# Substitutions in a minibinder against a DUF1643 protein

The target is the DUF1643 domain-containing protein from Fictibacillus enclensis.

Target sequence: MNEPKAYGVFSKRKNYVFRDSAYIQWGNSTRSIGSFLLLNPGSSKLSSHLNKELENTGIACGGITLDPTMRQLTLMVCKMYNEQPQLDGRLHIYNLFSLQNPSSEDAIEVFEELTSTGELDINHSMITLEELKEHPWILLGWGCMYKARWINLKQAKLNWLQLIKESGIKSFGKRNGMGDKYYHPCPQLIKDRGAMVDHLVTLYRECT

Starting binder sequence: MTEREKKLAKILKNLPEDLESYKKDIKEMEKLAKKIEELKDIDPALAAELAFQFNNIFMNMKPTIERHIRKFKEL

Backbone model:
């Protein structure tokens, strides 16, 4: 299997860093081989040169180090396509919100505060219907954390689900219960990651 | 109101819901632990799935505790 590369677009606003887009690239094709919808960007890092550009201009884009989540998604996609030795295309990674923070709960609380004051649009990470239709599928994996006070996060989920419904593309994910809880594809415990890959690959095959 | 008092009020605003969430999570973890013990020799695949659910709940509780500690230290 050819080695993929990860790319991201970052912006800075006040004291907050956003990862506005990210994808993992195999080969040279710009065609989508799939997409994921997660909670928020975690720990992926720019080089020191691009961090300096981000600090100086407020925006930077380029290659990023694959973090554990991205490595998990890479393995998963390779298995979805029967480990084809020559994948060629892009795996797109979307998030309910773009605020980069390794602590998901802290990120959600900041997102709720910024959206409640109008400093951040609830839908700032939403894509167009036309972009969504470019993907053969979308895997939902925004996690199972819940607080009743997180009303704007709930609205972001509803807006994405409506967009996905309008798009008609196939969607799947490992659910907890009947609601809007979808397990993250990269469990925090390493021992659970293999079983998660197997489960999600099975759901992919059932959906397609 | 002082800046310290404003920060404390923010911490306390969320505490009742967070405590109720802990109570619910602990209750669910106890229920799962009992089922896992009953099933481990009868249906190990299901017991393993329930263990995954148990661990997910536990790993989601930890950040809430860490956030409260951090915010309190910032007073």
């Amino acid at each position: 299997m050819n080695e993929p590369k990860a790319y991201g677009v970052f912006s800075k606003r006040k004291n907050y860093v956003f990862r506005d887009s990210a994808y993992i690239q195999w080969g040279n094709s710009t065609r989508s081989i799939g997409s994921f919808l997660l909670l928020n960007p975690g720990s992926s890092k720019l080089s020191s040169h691009l961090n300096k550009e981000l600090e100086n201009t407020g925006i930077a884009c380029g290659g990023i180090t694959l973090d554990p989540t991205m490595r998990q998604l890479t393995l998963m996609v390779c298995k979805m396509y029967n480990e084809q030795p020559q994948l060629d295309g892009r795996l797109h990674i979307y998030n309910l919100f773009s605020l980069q923070n390794p602590s998901s709960e802290d990120a959600i609380e900041v997102f709720e505060e910024l959206t409640s004051t109008g400093e951040l649009d609830i839908n700032h990470s939403m894509i167009t219907l036309e972009e969504l239709k470019e993907h053969p599928w979308i895997l939902l994996g925004w996690g199972c954390m819940y607080k009743a006070r997180w009303i704007n996060l709930k609205q972001a989920k509803l807006n994405w689900l409506q967009l996905i419904k309008e798009s008609g593309i196939k969607s799947f994910g490992k659910r907890n219960g009947m609601g809007d809880k979808y397990y993250h594809p990269c469990p925090q415990l390493i021992k659970d990651r293999g079983a998660m890959v197997d489960h999600l690959v099975t759901l992919y095959r059932e959906c397609t | 109101m002082t800046e310290r008092e404003k920060k404390l009020a923010k911490i306390l605003k969320n505490l009742p819901e967070d405590l109720e969430s802990y109570k619910k999570d602990i209750k669910e973890m106890e229920k799962l632990a009992k089922k896992i013990e009953e099933l481990k020799d009868i249906d190990p695949a299901l017991a393993a799935e329930l263990a995954f659910q148990f661990n997910n709940i536990f790993m989601n509780m930890k950040p809430t505790i860490e956030r409260h500690i951090r915010k309190f230290k910032e007073l």

All structures and effects described here come from comparing computer predictions of the interface, and none is measured.

1. The first round makes the substitution N14W in the binder's first helix, where the asparagine rests against target R149. The calculation strongly disfavors it, and the starting design remains the reference, meaning the best design so far. The variant cannot be placed reliably on the target, so its contacts are unknown. Tryptophan may be too bulky for this spot.

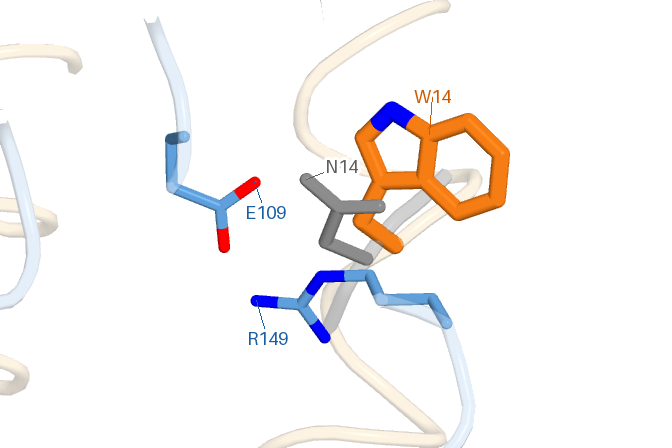
N14W overlaid on the reference pose near target E109 and R149, with the old side chain gray, the new one orange and target residues blue. Each close-up shows one of several predicted models, with close polar atoms joined by dashes; the description keeps to bonds found in a majority of the models.

2. T64S and R67Y change the binder's second helix. T64 touches and hydrogen-bonds to target E105, while R67 lies against target E105 and E109 and forms a salt bridge with D106. The modelled interface deteriorates sharply, and neither substitution is kept. No dependable pose emerges. Tyrosine cannot supply arginine's charge, but this round does not separate the two changes.

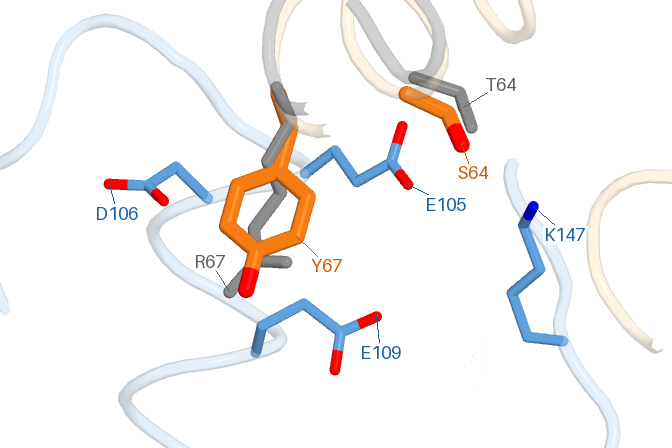
T64S and R67Y overlaid on the reference pose near target E105, D106, E109 and K147.

3. E17V replaces a binder glutamate that lies along target loop residues K147, A148 and R149, hydrogen-bonding to the backbone of the last two and pairing with the charge of R149. It is heavily disfavored and is dropped. The variant's placement is uncertain, plausibly because a valine side chain offers neither the charge nor the hydrogen bonds.

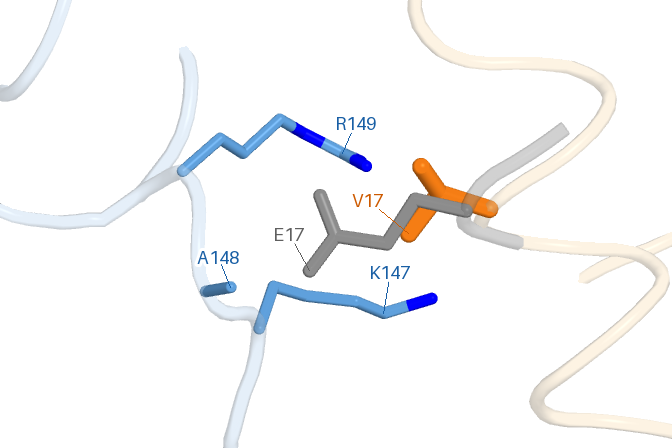
E17V on the reference pose beside target K147, A148 and R149.

4. This round combines K10E and N56D. Binder K10 forms a salt bridge with target E113, and binder N56 sits against target Y183. The modelled interface deteriorates greatly, leaving the reference unchanged. There is no reliable complex to inspect. Charge reversal could repel E113, and a carboxylate could be costly beside the aromatic ring, so either or both may be responsible.

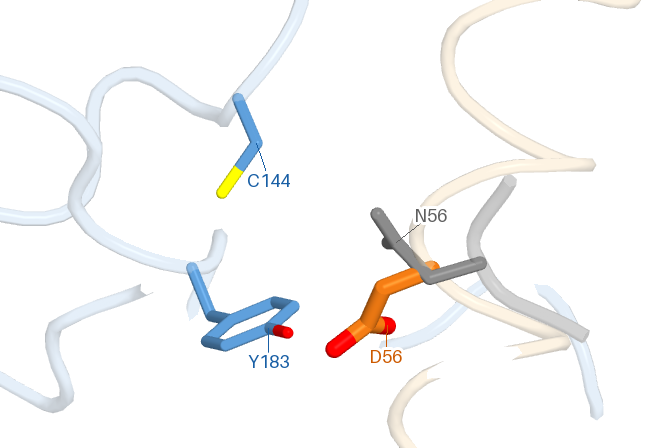
N56D on the reference pose beside target C144 and Y183.

5. N60D puts a negative charge where the binder's asparagine contacts target M145. The calculation disfavors it by a wide margin, and the reference stands. No trustworthy pose results. Since the two side chains have similar shapes, the cost in this design probably comes from the new charge or the loss of the amide's hydrogen-bond donor.

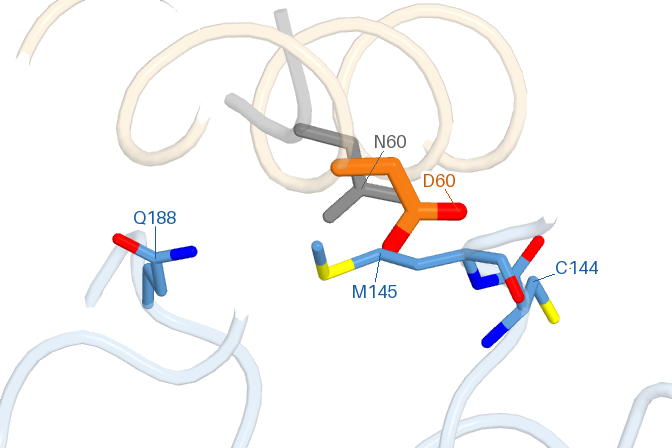
N60D overlaid on the reference pose near target C144, M145 and Q188.

6. D18E and F52R come together. Binder D18 forms salt bridges with target K147 and R149, close to the like-charged E105, and binder F52 nestles among target K174, Y183, P187, D192 and M196. The pair is strongly disfavored and is discarded. The binding mode is unresolved. Arginine may be a poor match for the partly nonpolar surroundings of F52, although the longer acid could also contribute.

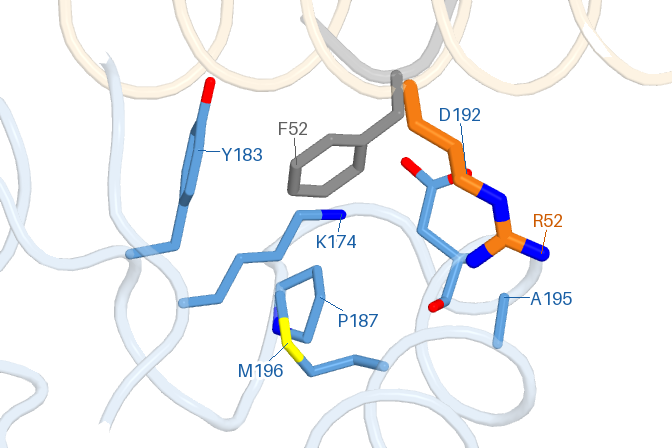
F52R on the reference pose among target K174, Y183, P187, D192, A195 and M196.

7. T64S now appears alone, at the binder threonine that touches and hydrogen-bonds to target E105. The modelled interface deteriorates severely, so threonine stays. The variant has no dependable placement. Serine keeps the hydroxyl, which suggests that threonine's methyl group matters for packing or for orienting the hydrogen bond. This substitution could account for round 2 by itself, leaving the effect of R67Y unknown.

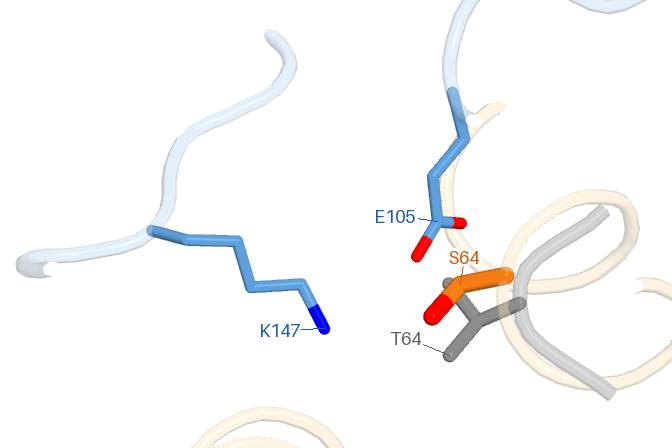
T64S on the reference pose beside target E105 and K147.

8. P63N replaces a proline in the binder's second helix that only grazes target S103 and E105. The calculation favors it, and the variant becomes the reference. N63 hydrogen-bonds to target Q188. Farther along the helix, binder R67 now packs against target D106, and binder K71 gains a salt bridge to the same residue. The benefit may come from the new hydrogen bond, from a helix relieved of proline's backbone constraint, or from both.

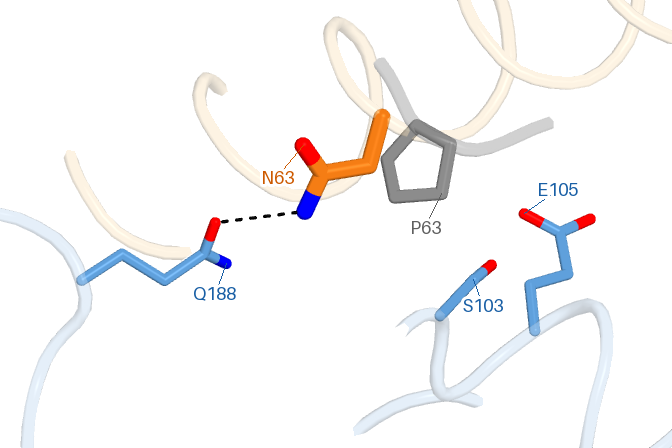
P63N with target S103, E105 and Q188.

9. E17Q and F52M are made on the new reference. Binder E17 holds the target loop from K147 to R149, and binder F52 occupies the patch around target Y183, P187 and M196. The modelled interface deteriorates drastically, and both are dropped. The pose is too uncertain to yield contacts. Losing the glutamate's charge, the flat aromatic ring or both could explain the result.

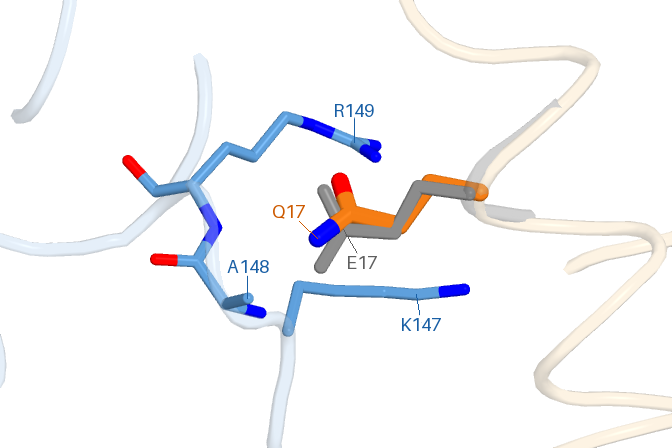
E17Q overlaid on the reference pose near target K147, A148 and R149.

10. N55Q lengthens a binder side chain that leans on target L189. The substitution is disfavored by the calculation, so N55 is retained. Q55 still touches L189 and adds hydrogen bonds to target K191 and D192, but binder F52 loses contact with target P187, and binder M59 with target L189. The longer amide seems to gain its hydrogen bonds at the expense of more valuable packing nearby.

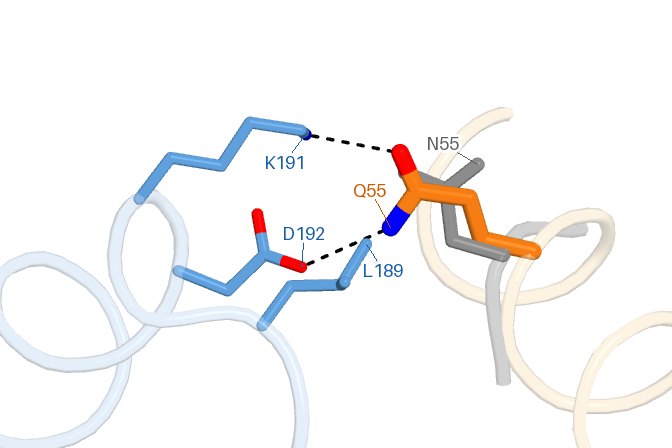
N55Q with target L189, K191 and D192.

11. M59Y replaces the binder methionine lying against target Q188 and L189. The modelled interface is rated about the same, and the reference keeps M59. Y59 touches L189 but no longer Q188, while binder S21 gains a hydrogen bond to target K147. The position appears to have room for a ring, with the gain and loss perhaps cancelling.

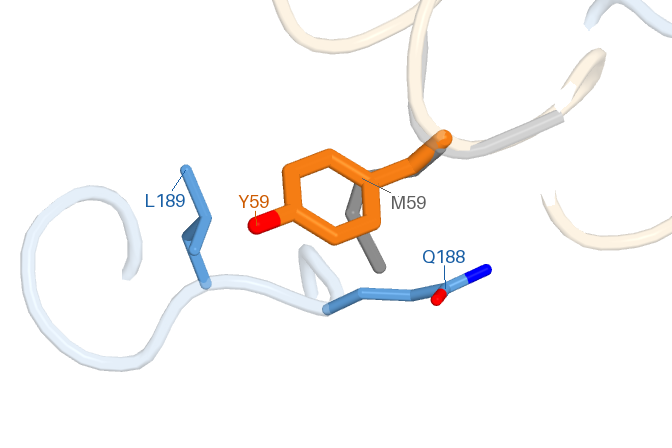
M59Y with target Q188 and L189.

12. E17D and D18S alter the neighboring binder acids that engage the target loop carrying K147 and R149. The calculation heavily disfavors the pair, and neither is carried forward. No reliable arrangement is found. A shorter acid at binder position 17 may not reach the loop's backbone, and serine at 18 cannot form salt bridges, but their separate costs are unknown.

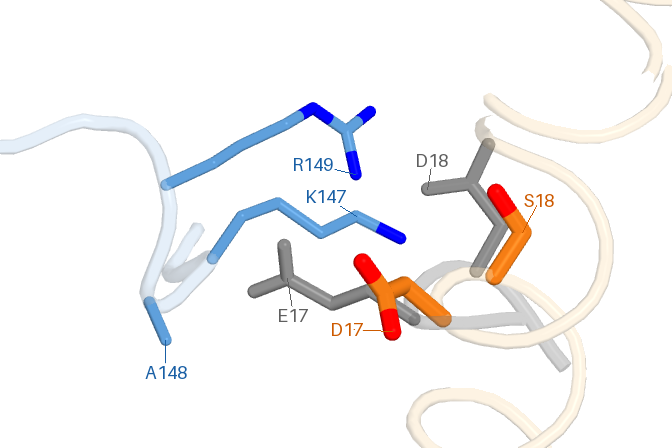
E17D and D18S on the reference pose beside target K147, A148 and R149.

13. This round pairs N63L with T64N. Binder N63 hydrogen-bonds to target Q188, and binder T64 to target E105, which it also packs against. The modelled interface deteriorates greatly, and the reference holds. The new contacts cannot be determined. Leucine has no polar side-chain group for Q188, and asparagine, like serine in round 7, lacks threonine's methyl group, so either change could be at fault.

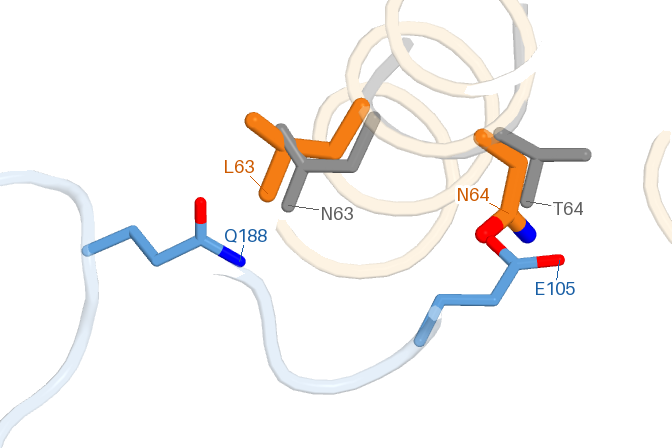
N63L and T64N overlaid on the reference pose near target E105 and Q188.

14. F52L changes only the binder phenylalanine surrounded by target K174, Y183, P187, D192 and M196. It is strongly disfavored, and F52 stays. The prediction does not settle on a credible complex. Because leucine is also nonpolar, hydrophobicity alone seems insufficient here, and the patch probably needs the ring's size and flat shape.

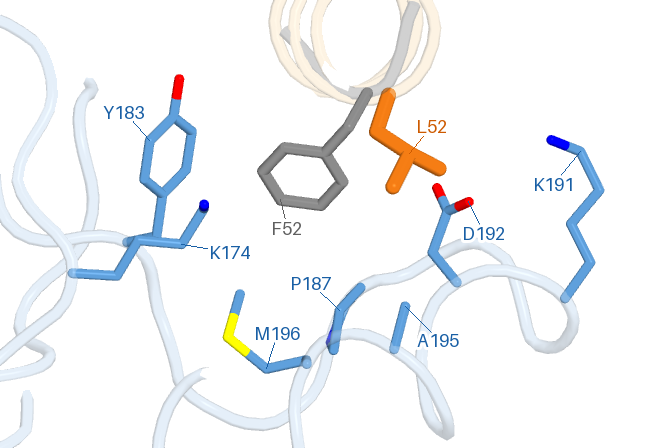
F52L on the reference pose among target K174, Y183, P187, K191, D192, A195 and M196.

15. N14K and N55K replace binder asparagines that contact target R149 and L189, respectively. The modelled interface deteriorates sharply, and both are discarded. The binder's placement is again uncertain. The lysines might be repelled by target R149 and K191, though neither substitution is examined alone.

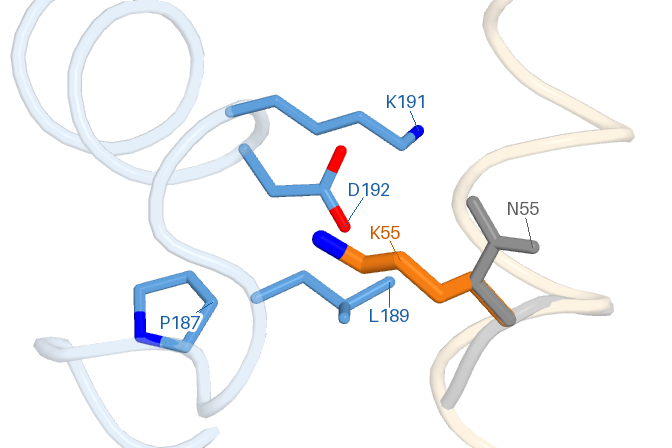
N55K on the reference pose beside target P187, L189, K191 and D192.

16. N60D returns, this time in a binder carrying N63, with N60 still resting on target M145. The calculation again disfavors it heavily, and the reference is unchanged. As in round 5, no dependable pose appears. P63N evidently does not offset whatever the aspartate costs.

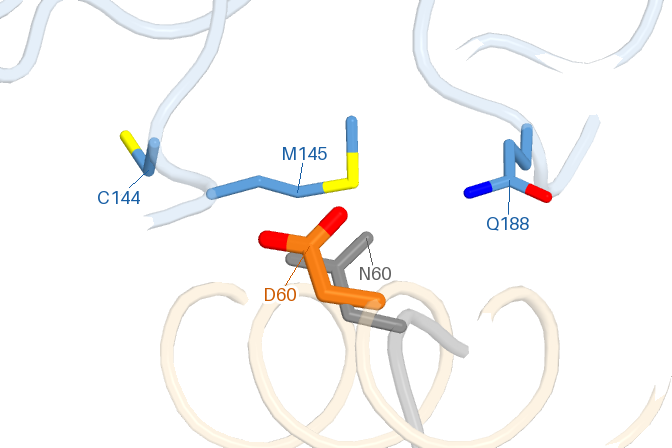
N60D overlaid on the reference pose near target C144, M145 and Q188.

17. A51D is combined with N60D. Binder A51 has no consistent contact with the target, while binder N60 touches target M145. The modelled interface improves, and this variant becomes the reference. D51 forms a salt bridge with target K191, and D60 keeps the contact with M145. Only A51D distinguishes this variant from round 16, so it accounts for the reversal, probably through the added charge pair. A51D is never made alone, so whether D60 helps in its company or is merely tolerated remains open.

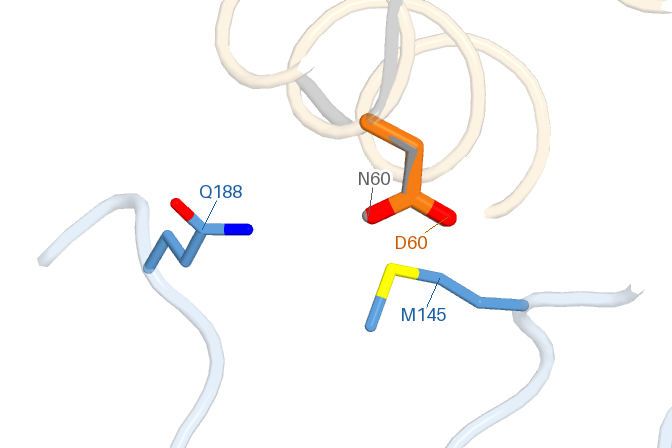
N60D with target M145 and Q188.

The best design overall carries A51D, N60D and P63N. The calculation strongly favors it over the start, and its interface is predicted with confidence.

Final binder sequence: MTEREKKLAKILKNLPEDLESYKKDIKEMEKLAKKIEELKDIDPALAAELDFQFNNIFMDMKNTIERHIRKFKEL

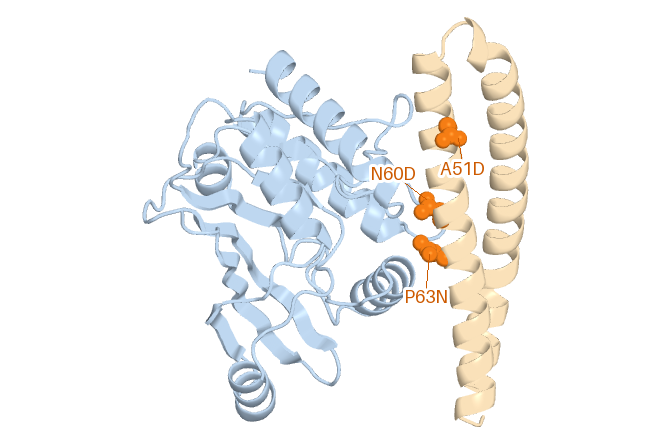
The whole final complex, with the target pale blue, the binder pale orange and the side chains that differ from the start as orange spheres.

The predictions favor a binder with phenylalanine at position 52, set against target Y183, P187 and M196, and with complementary charges elsewhere on the interface. On the first helix, binder E17 and D18 meet the basic target loop at K147 and R149, with the clearest evidence for glutamate at 17. On the second, threonine at 64 suits target E105, asparagine at 63 reaches target Q188, and aspartate at 51 pairs with target K191. The final model also links binder K10 to target E113, binder E49 to target K174, and binder R67, R70 and K71 to target D106, although no round isolates those salt bridges. Binder position 59 accepts methionine or tyrosine against target L189, while position 55 prefers asparagine to glutamine.

The predictions argue against tryptophan at binder position 14, valine at 17, and aspartate at 60 unless D51 accompanies it. They also discourage treating conservative substitutions as safe, since T64S and F52L each carry a large computed cost. Extra hydrogen bonds appear to be a poor trade when they loosen the binder's packing against target P187 and L189.